Substitutions in a minibinder against a ClpX-type ZB domain-containing protein

The starting design is a helical minibinder of 71 residues that lays its second and third helices against a ClpX-type ZB domain-containing protein from Aurantimonadaceae. All structures and outcomes are computed, so even plausible effects on binding remain unmeasured predictions.

Target sequence: MSDNPDWRVHLGRHWAEQFQGSPFSFAVGDGWADLLRTVFRRVDAVLDDDERGFFAWSDIKEKFGAVRMTHNGSDHVDAIVDWAEEASKRICDRCGREGRMHTDGGWCRVRCDVCVGL

Starting design: SRYDEVIAQARWLLEQFDDPQTRAFLRVMLEMLIEMQARAEAGGGEDEEEEEEEELEFMADMLDDFEDELN

Computed backbone of the complex, before any changes:
Amino acid sequence: MSDNPDWRVHLGRHWAEQFQGSPFSFAVGDGWADLLRTVFRRVDAVLDDDERGFFAWSDIKEKFGAVRMTHNGSDHVDAIVDWAEEASKRICDRCGREGRMHTDGGWCRVRCDVCVGL
Amino acid sequence: SRYDEVIAQARWLLEQFDDPQTRAFLRVMLEMLIEMQARAEAGGGEDEEEEEEEELEFMADMLDDFEDELN
Repeated sequence: MSDNPDWRVHLGRHWAEQFQGSPFSFAVGDGWADLLRTVFRRVDAVLDDDERGFFAWSDIKEKFGAVRMTHNGSDHVDAIVDWAEEASKRICDRCGREGRMHTDGGWCRVRCDVCVGL
Repeated sequence: SRYDEVIAQARWLLEQFDDPQTRAFLRVMLEMLIEMQARAEAGGGEDEEEEEEEELEFMADMLDDFEDELN
């Protein structure tokens, strides 16, 4: 997933129902592509028929080093998002390998030892 | 215990995938499971146990998704 340069387009098309069919911007690094795919798959599994008609992501971005995903959904989706935020703190946002939070110079980002110098 | 079962599943799944991205993701999940088990063994209030059980089953469901990919 993360080594596909078009992964943002792929996820947006594959999970288009969760964006109400509109183009959507994923303001996160390439290393979190598989994380987002997992989130979209789990959300799809918990939405009931009524929710499918109205559910939408409003923003997907990096904030303070972790993923931030906002939505109009239920507490079931909140639980998935909370898990994703914690997982993102352990995944390099550049390459997708195991990483940790770095706070150099007031900037927060999650990087593996290889990517931290980039 | 249920933690032991889910952790064993995560360890087994690590042996089934060669893709570095998938393996890194599974190792993160395994690390989170081990931390959850340690918190549960340290003891907590009744409310914390219920939240941990829900989180554990959520992670088990995600591991089942990876297991389904093998088929």

Binder Phe25, Phe58, Met59 and Met62 gather around target Trp83. Nearby, acidic binder side chains pair with target Arg37, Arg41, Arg42 and Arg90. Each mutant is compared with the template, the best design so far. Residues belong to the binder unless assigned to the target.

Met62 to Gln gives a large predicted loss. In helix 3, the methionine packs against target Arg42 and Trp83, whereas the mutant cannot be placed reliably. A polar amide probably suits this partly nonpolar site poorly.

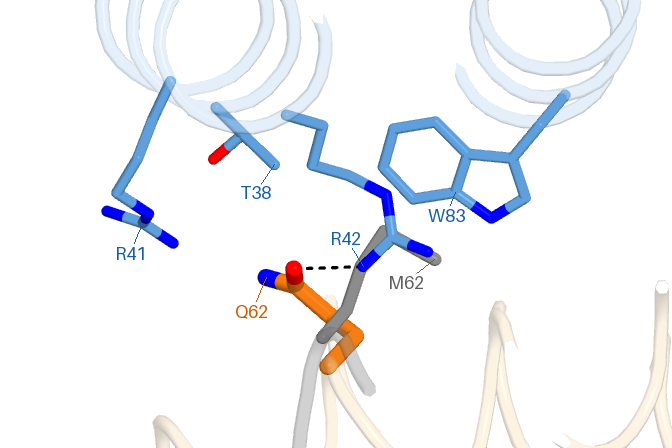
Met62 to Gln near target Thr38, Arg41, Arg42 and Trp83, with the old side chain gray, the new one orange and target residues blue. Dashes in these pictures mark polar contacts in a single prediction; the text goes by what most predictions agree on, which may be fewer bonds.

Pro20 to Ala leaves the ranking essentially unchanged and is not kept. The proline, in helix 2, only grazes target Arg97 and alanine makes no lasting contact, so little seems to be at stake.

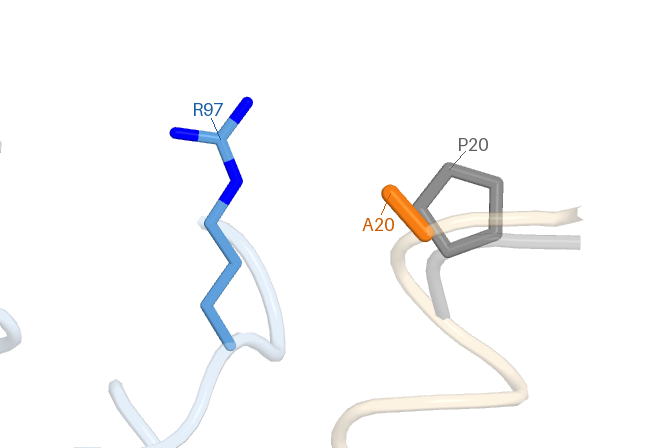
Pro20 to Ala near target Arg97.

Asp61 to Gly ranks higher and becomes the template. A salt bridge from helix 3 to target Arg42 gives way to a backbone hydrogen bond with the same residue. Met32 gains contact with target Trp83 and Met62 with target Thr38, suggesting that removing the side chain allows a closer fit.

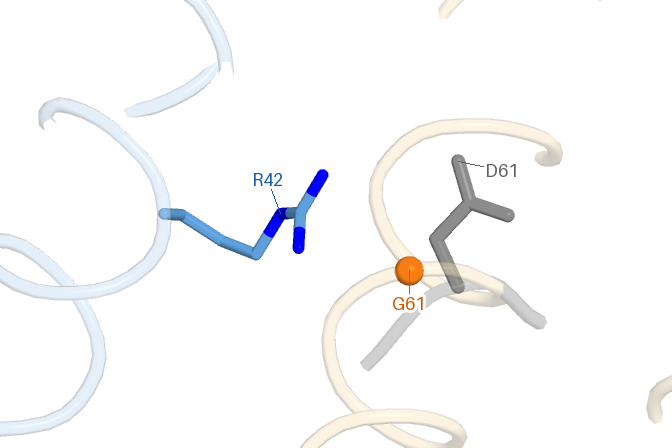
Asp61 to Gly beside target Arg42.

Pro20 to Trp, Ala24 to Ser and Glu35 to Trp together are strongly disfavored by the calculation. The original helix 2 residues pack against target Arg97 (Pro20 and Ala24) and pair with target Arg90 (Glu35). No dependable complex emerges, and the effects of added bulk and lost charge cannot be separated.

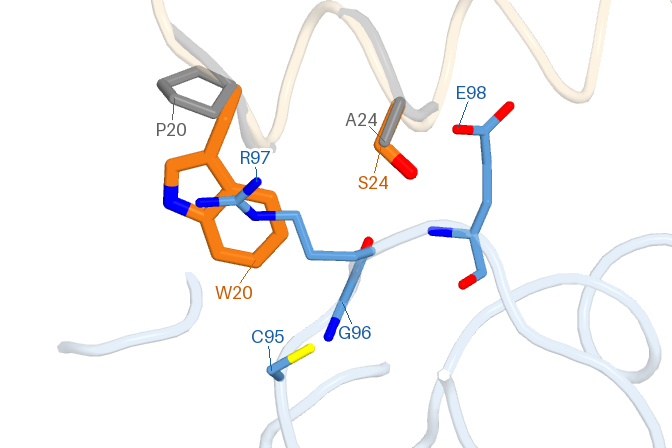
Ala24 to Ser and Pro20 to Trp, laid onto the template's pose near target Cys95, Gly96, Arg97 and Glu98.

Met59 to Phe with Asp65 to Glu ranks far lower. In the template, Met59 rests on target Trp83 and Asp65 forms salt bridges with target Arg41 and Arg42. The mutant's placement is uncertain; either a rigid ring or a longer acid could upset the seating of helix 3.

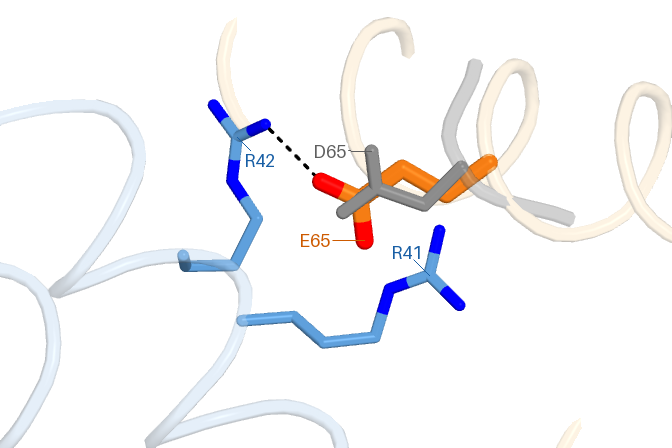
Asp65 to Glu near target Arg41 and Arg42.

Met62 to Leu, Asp65 to Glu and Glu69 to Asp jointly underperform in silico. Leu62 keeps target Arg42 and Trp83 but loses Thr38, Glu65 pairs only with target Arg42, and the shorter Asp69 no longer holds target Arg37 or Arg41. Met29 and Met32 also leave target Trp83. Side-chain shape and reach appear to matter even when charge is conserved.

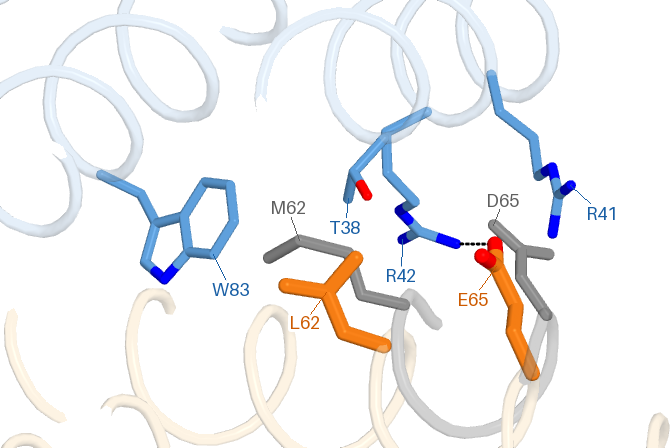
Met62 to Leu and Asp65 to Glu near target Thr38, Arg41, Arg42 and Trp83.

A large predicted loss follows Met32 to Val, Glu35 to Trp and Met62 to Asn, and the mutant has no reliable pose. It shortens the methionine spanning target Trp83, Glu86, Ala87 and Arg90, removes an acid paired with that arginine, and makes position 62 polar. Any of these could contribute.

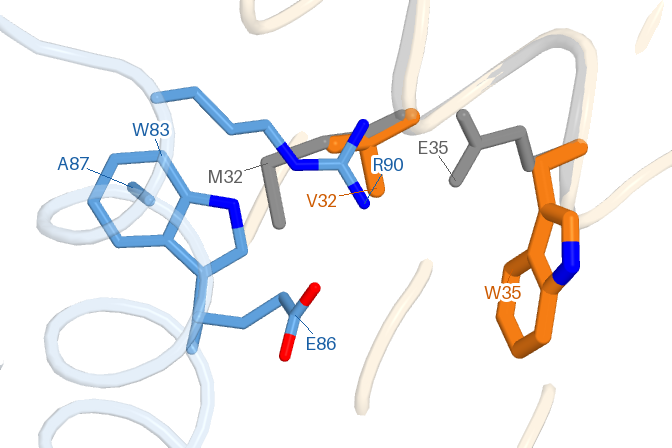
Met32 to Val and Glu35 to Trp, laid onto the template's pose near target Trp83, Glu86, Ala87 and Arg90.

Glu31 to Arg with Glu35 to Ser underperforms markedly in silico. Both glutamates form salt bridges from helix 2 to target Arg90. Removing them while adding a positive charge plausibly explains why the mutant finds no convincing position on the target.

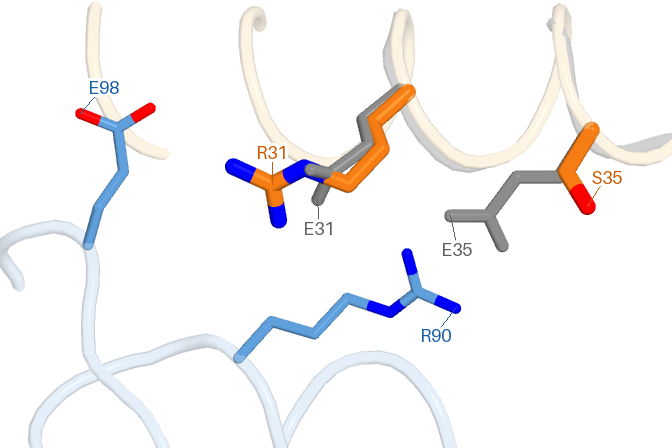
Glu31 to Arg and Glu35 to Ser, laid onto the template's pose near target Arg90 and Glu98.

Arg27 to Ser ranks lower. The arginine, in helix 2, packs against target Glu98 and forms a salt bridge with it, while serine scarcely reaches it. New contact between Val28 and target Ala87 apparently fails to compensate.

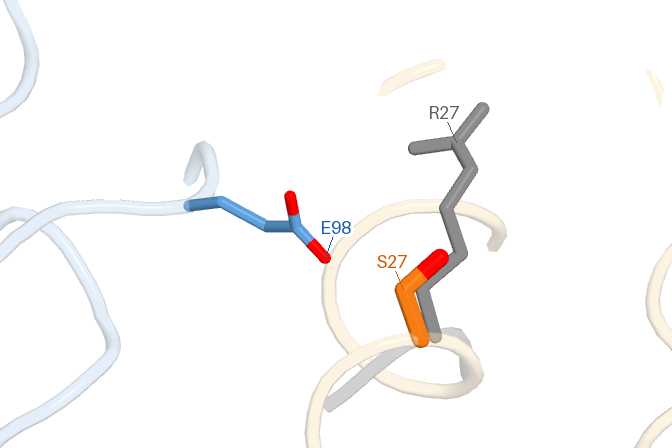
Arg27 to Ser beside target Glu98.

Ala24 to Gly with Phe25 to Leu gives a large predicted gain, and both are carried forward. Position 24 goes from packing on target Arg97 to skimming the surrounding loop. Leu25 retains target Leu35, Thr38 and Trp83 but releases Ile91, and Gln21 gains hydrogen bonds to the backbone of target Asp30 and Ala33. The smaller pair may let helix 2 settle better, although the salt bridge from Arg27 to target Glu98 and some Met32 packing are lost.

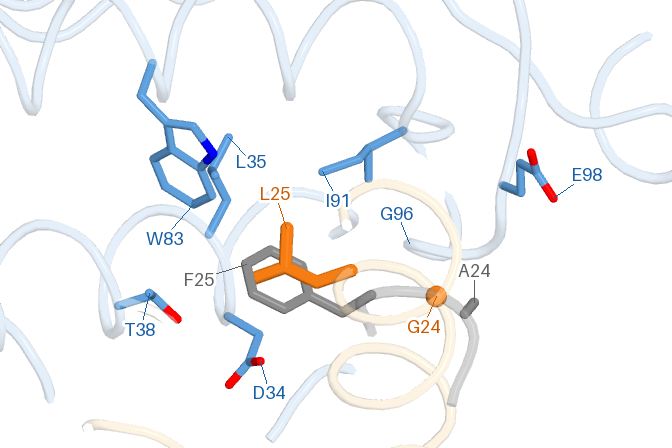
Phe25 to Leu and Ala24 to Gly near target Asp34, Leu35, Thr38, Trp83, Ile91, Gly96 and Glu98.

Phe58 to Val is favored by the calculation and enters the template. Valine covers the same target residues, Ala79, Ile80 and Trp83, with less bulk. Gly61 regains its hydrogen bond to target Arg42 and Met62 its contact with target Thr38, consistent with a snugger helix 3. Gln21 meanwhile shifts to the backbone of target Cys95.

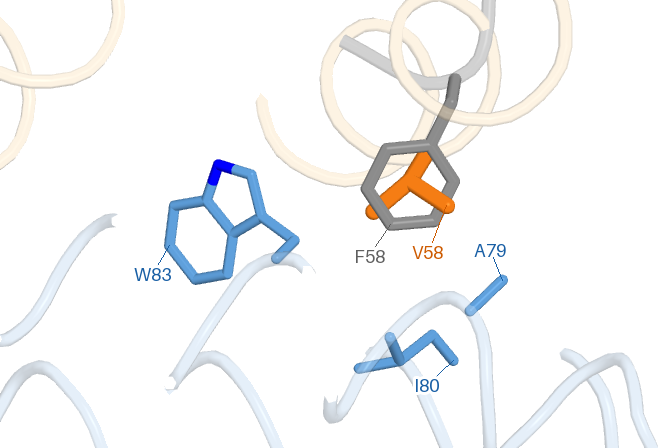
Phe58 to Val against target Ala79, Ile80 and Trp83.

Gln9 to His makes no appreciable predicted difference, and the template stands. Neither side chain engages the target from this position in helix 1.

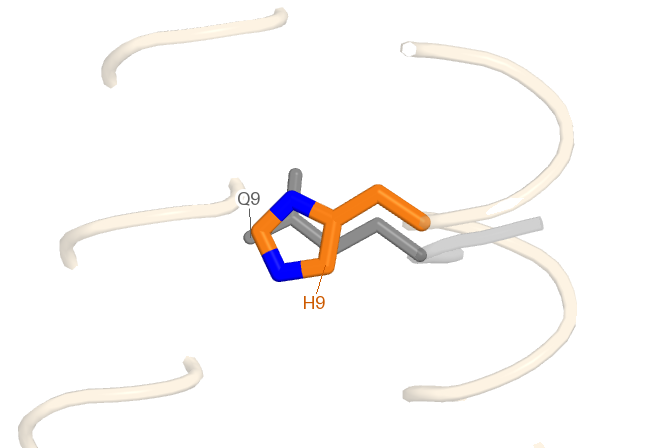
Gln9 to His, with no target residue close enough to be drawn.

Leu25 to Glu ranks far lower. Leucine lies against target Leu35, Thr38 and Trp83, and the mutant yields no trustworthy complex. Burying a carboxylate in this largely nonpolar patch is probably costly.

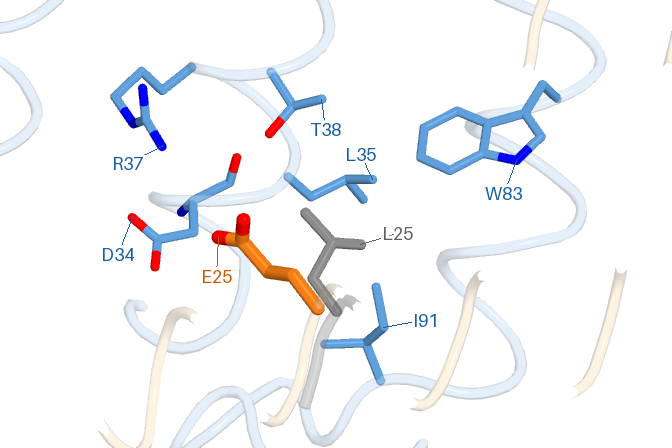
Leu25 to Glu, laid onto the template's pose near target Asp34, Leu35, Arg37, Thr38, Trp83 and Ile91.

Arg27 to Ser, made on the present template, is neutral in silico and is not retained. Arginine and serine now both merely brush target Glu98. With the salt bridge already gone, the substitution seemingly has little left to remove.

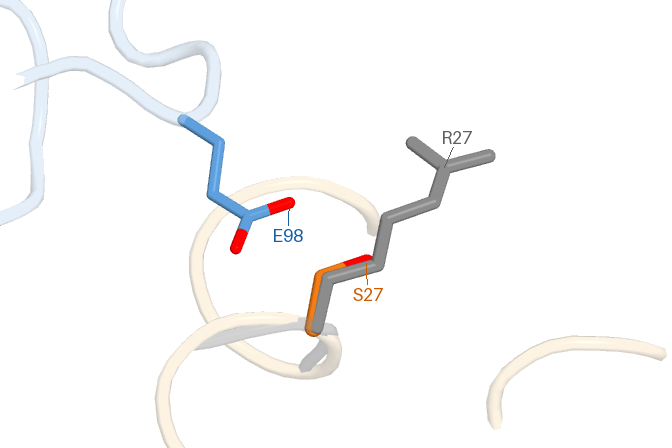
Arg27 to Ser near target Glu98.

Glu54 to Asp ranks about level with the template, which is kept. The shorter acid loses contact with target Ala79, suggesting that this helix 3 contact contributes little.

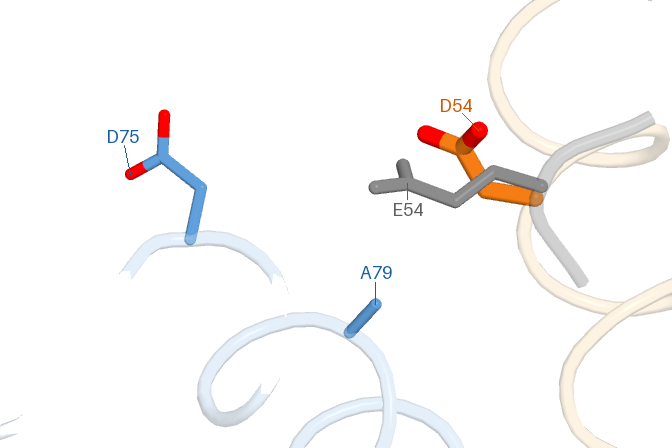
Glu54 to Asp near target Asp75 and Ala79.

Arg27 to Ser, Glu31 to Ala and Val58 to Ile together bring no clear predicted change and are set aside. Position 27 stays marginal, and Ile58 covers the same patch as valine. Ala31 gives up the salt bridge to target Arg90 but also removes a like charge near target Glu98, effects that may offset each other.

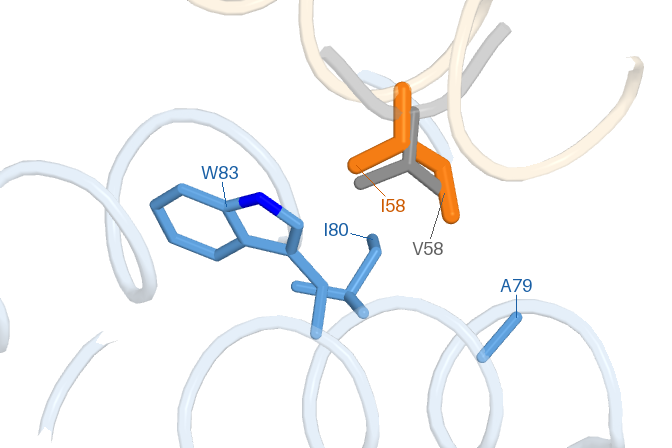
Val58 to Ile against target Ala79, Ile80 and Trp83.

Met29 to Phe is neither favored nor disfavored, so methionine stays. Both side chains pack from helix 2 onto target Trp83. Leu25 loses contact with target Leu35 and Thr38 while Met32 gains target Glu86, with no evident net benefit.

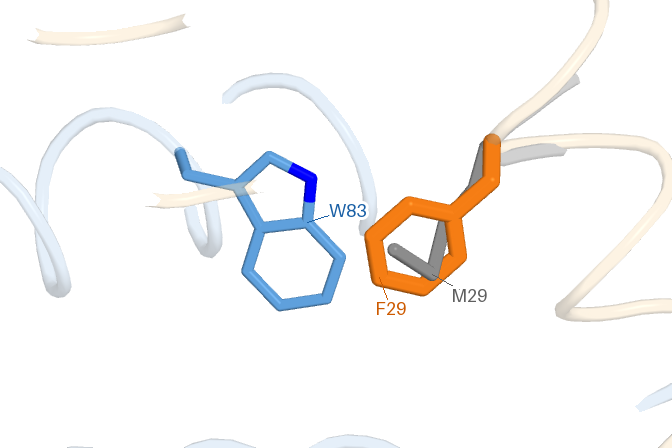
Met29 to Phe beside target Trp83.

Asp19 to His, Glu54 to Asn and Asp65 to Trp produce a predicted loss. In the loop, His19 removes a like charge near target Asp34 and hydrogen bonds to target Asp3, while Asn54 leaves target Ala79. Trp65 packs on target Arg41, Arg42 and Ala45 but forfeits the salt bridge to Arg42, and Gly61 loses its hydrogen bond there. These polar losses may outweigh the added packing, though no substitution is tested alone.

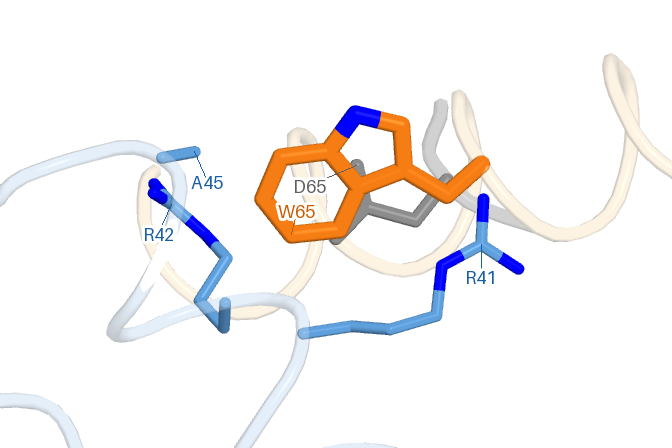
Asp65 to Trp near target Arg41, Arg42 and Ala45.

Glu51 to Lys, Glu55 to Tyr and Phe66 to Leu together outperform the template in silico and are adopted. Neither glutamate had a stable target contact, whereas Lys51 pairs with target Asp82 and Tyr55 lies against target Asp82, Trp83 and Glu86. Leu66 gives up packing on target Thr38, and Leu25 leaves target Trp83. Helix 3 thus appears to complement an acidic patch better, although the credit cannot be divided.

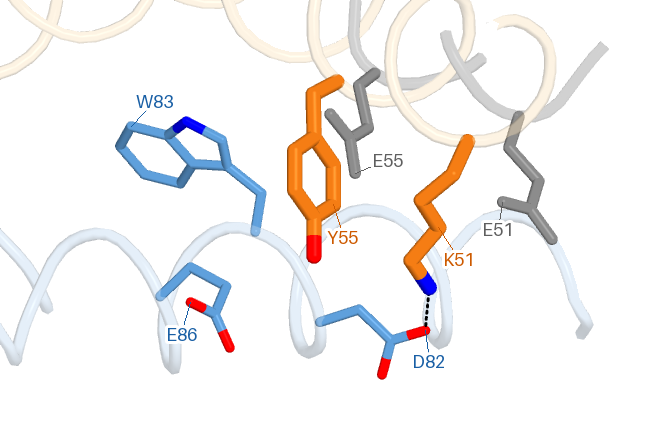
Glu55 to Tyr and Glu51 to Lys near target Asp82, Trp83 and Glu86.

This last mutant is the best design overall, ranking far above the start with a confidently predicted interface. It carries Gly24, Leu25, Lys51, Tyr55, Val58, Gly61 and Leu66.

Final design: SRYDEVIAQARWLLEQFDDPQTRGLLRVMLEMLIEMQARAEAGGGEDEEEKEEEYLEVMAGMLDDLEDELN

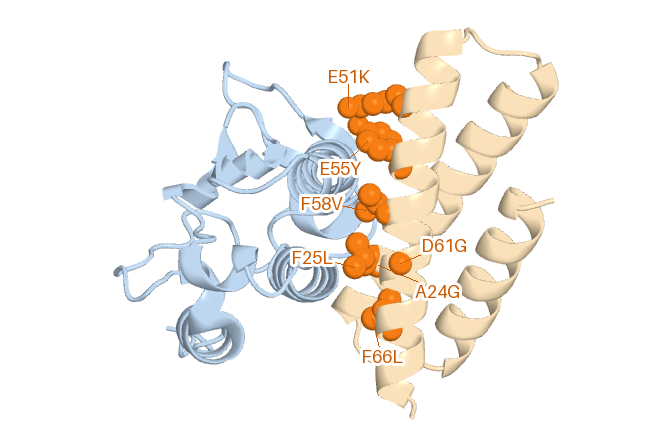
The final complex, with the target pale blue, the binder pale orange and side chains that differ from the start shown as orange spheres.

For this target, the predictions favor nonpolar packing around its Trp83 and the neighboring helical surface, supplied by binder Leu25, Val28, Met29, Met32, Val58, Met59 and Met62. Modest size suits this fit: valine is preferred to phenylalanine at 58, glycine to aspartate at 61, and Gly24 with Leu25 to the bulkier original pair. At the rim, the modelled interface uses acids at 31 and 35 for target Arg90, and Asp65 and Glu69 for target Arg37, Arg41 and Arg42. Gln21 hydrogen bonds to the target backbone, while Lys51 and Tyr55, favored as part of a combination, cover the area around target Asp82. The calculations argue against charge at 25 and polar amides at 62 and, less certainly because the substitutions came in groups, against stripping or resizing the acids that face the target's arginines.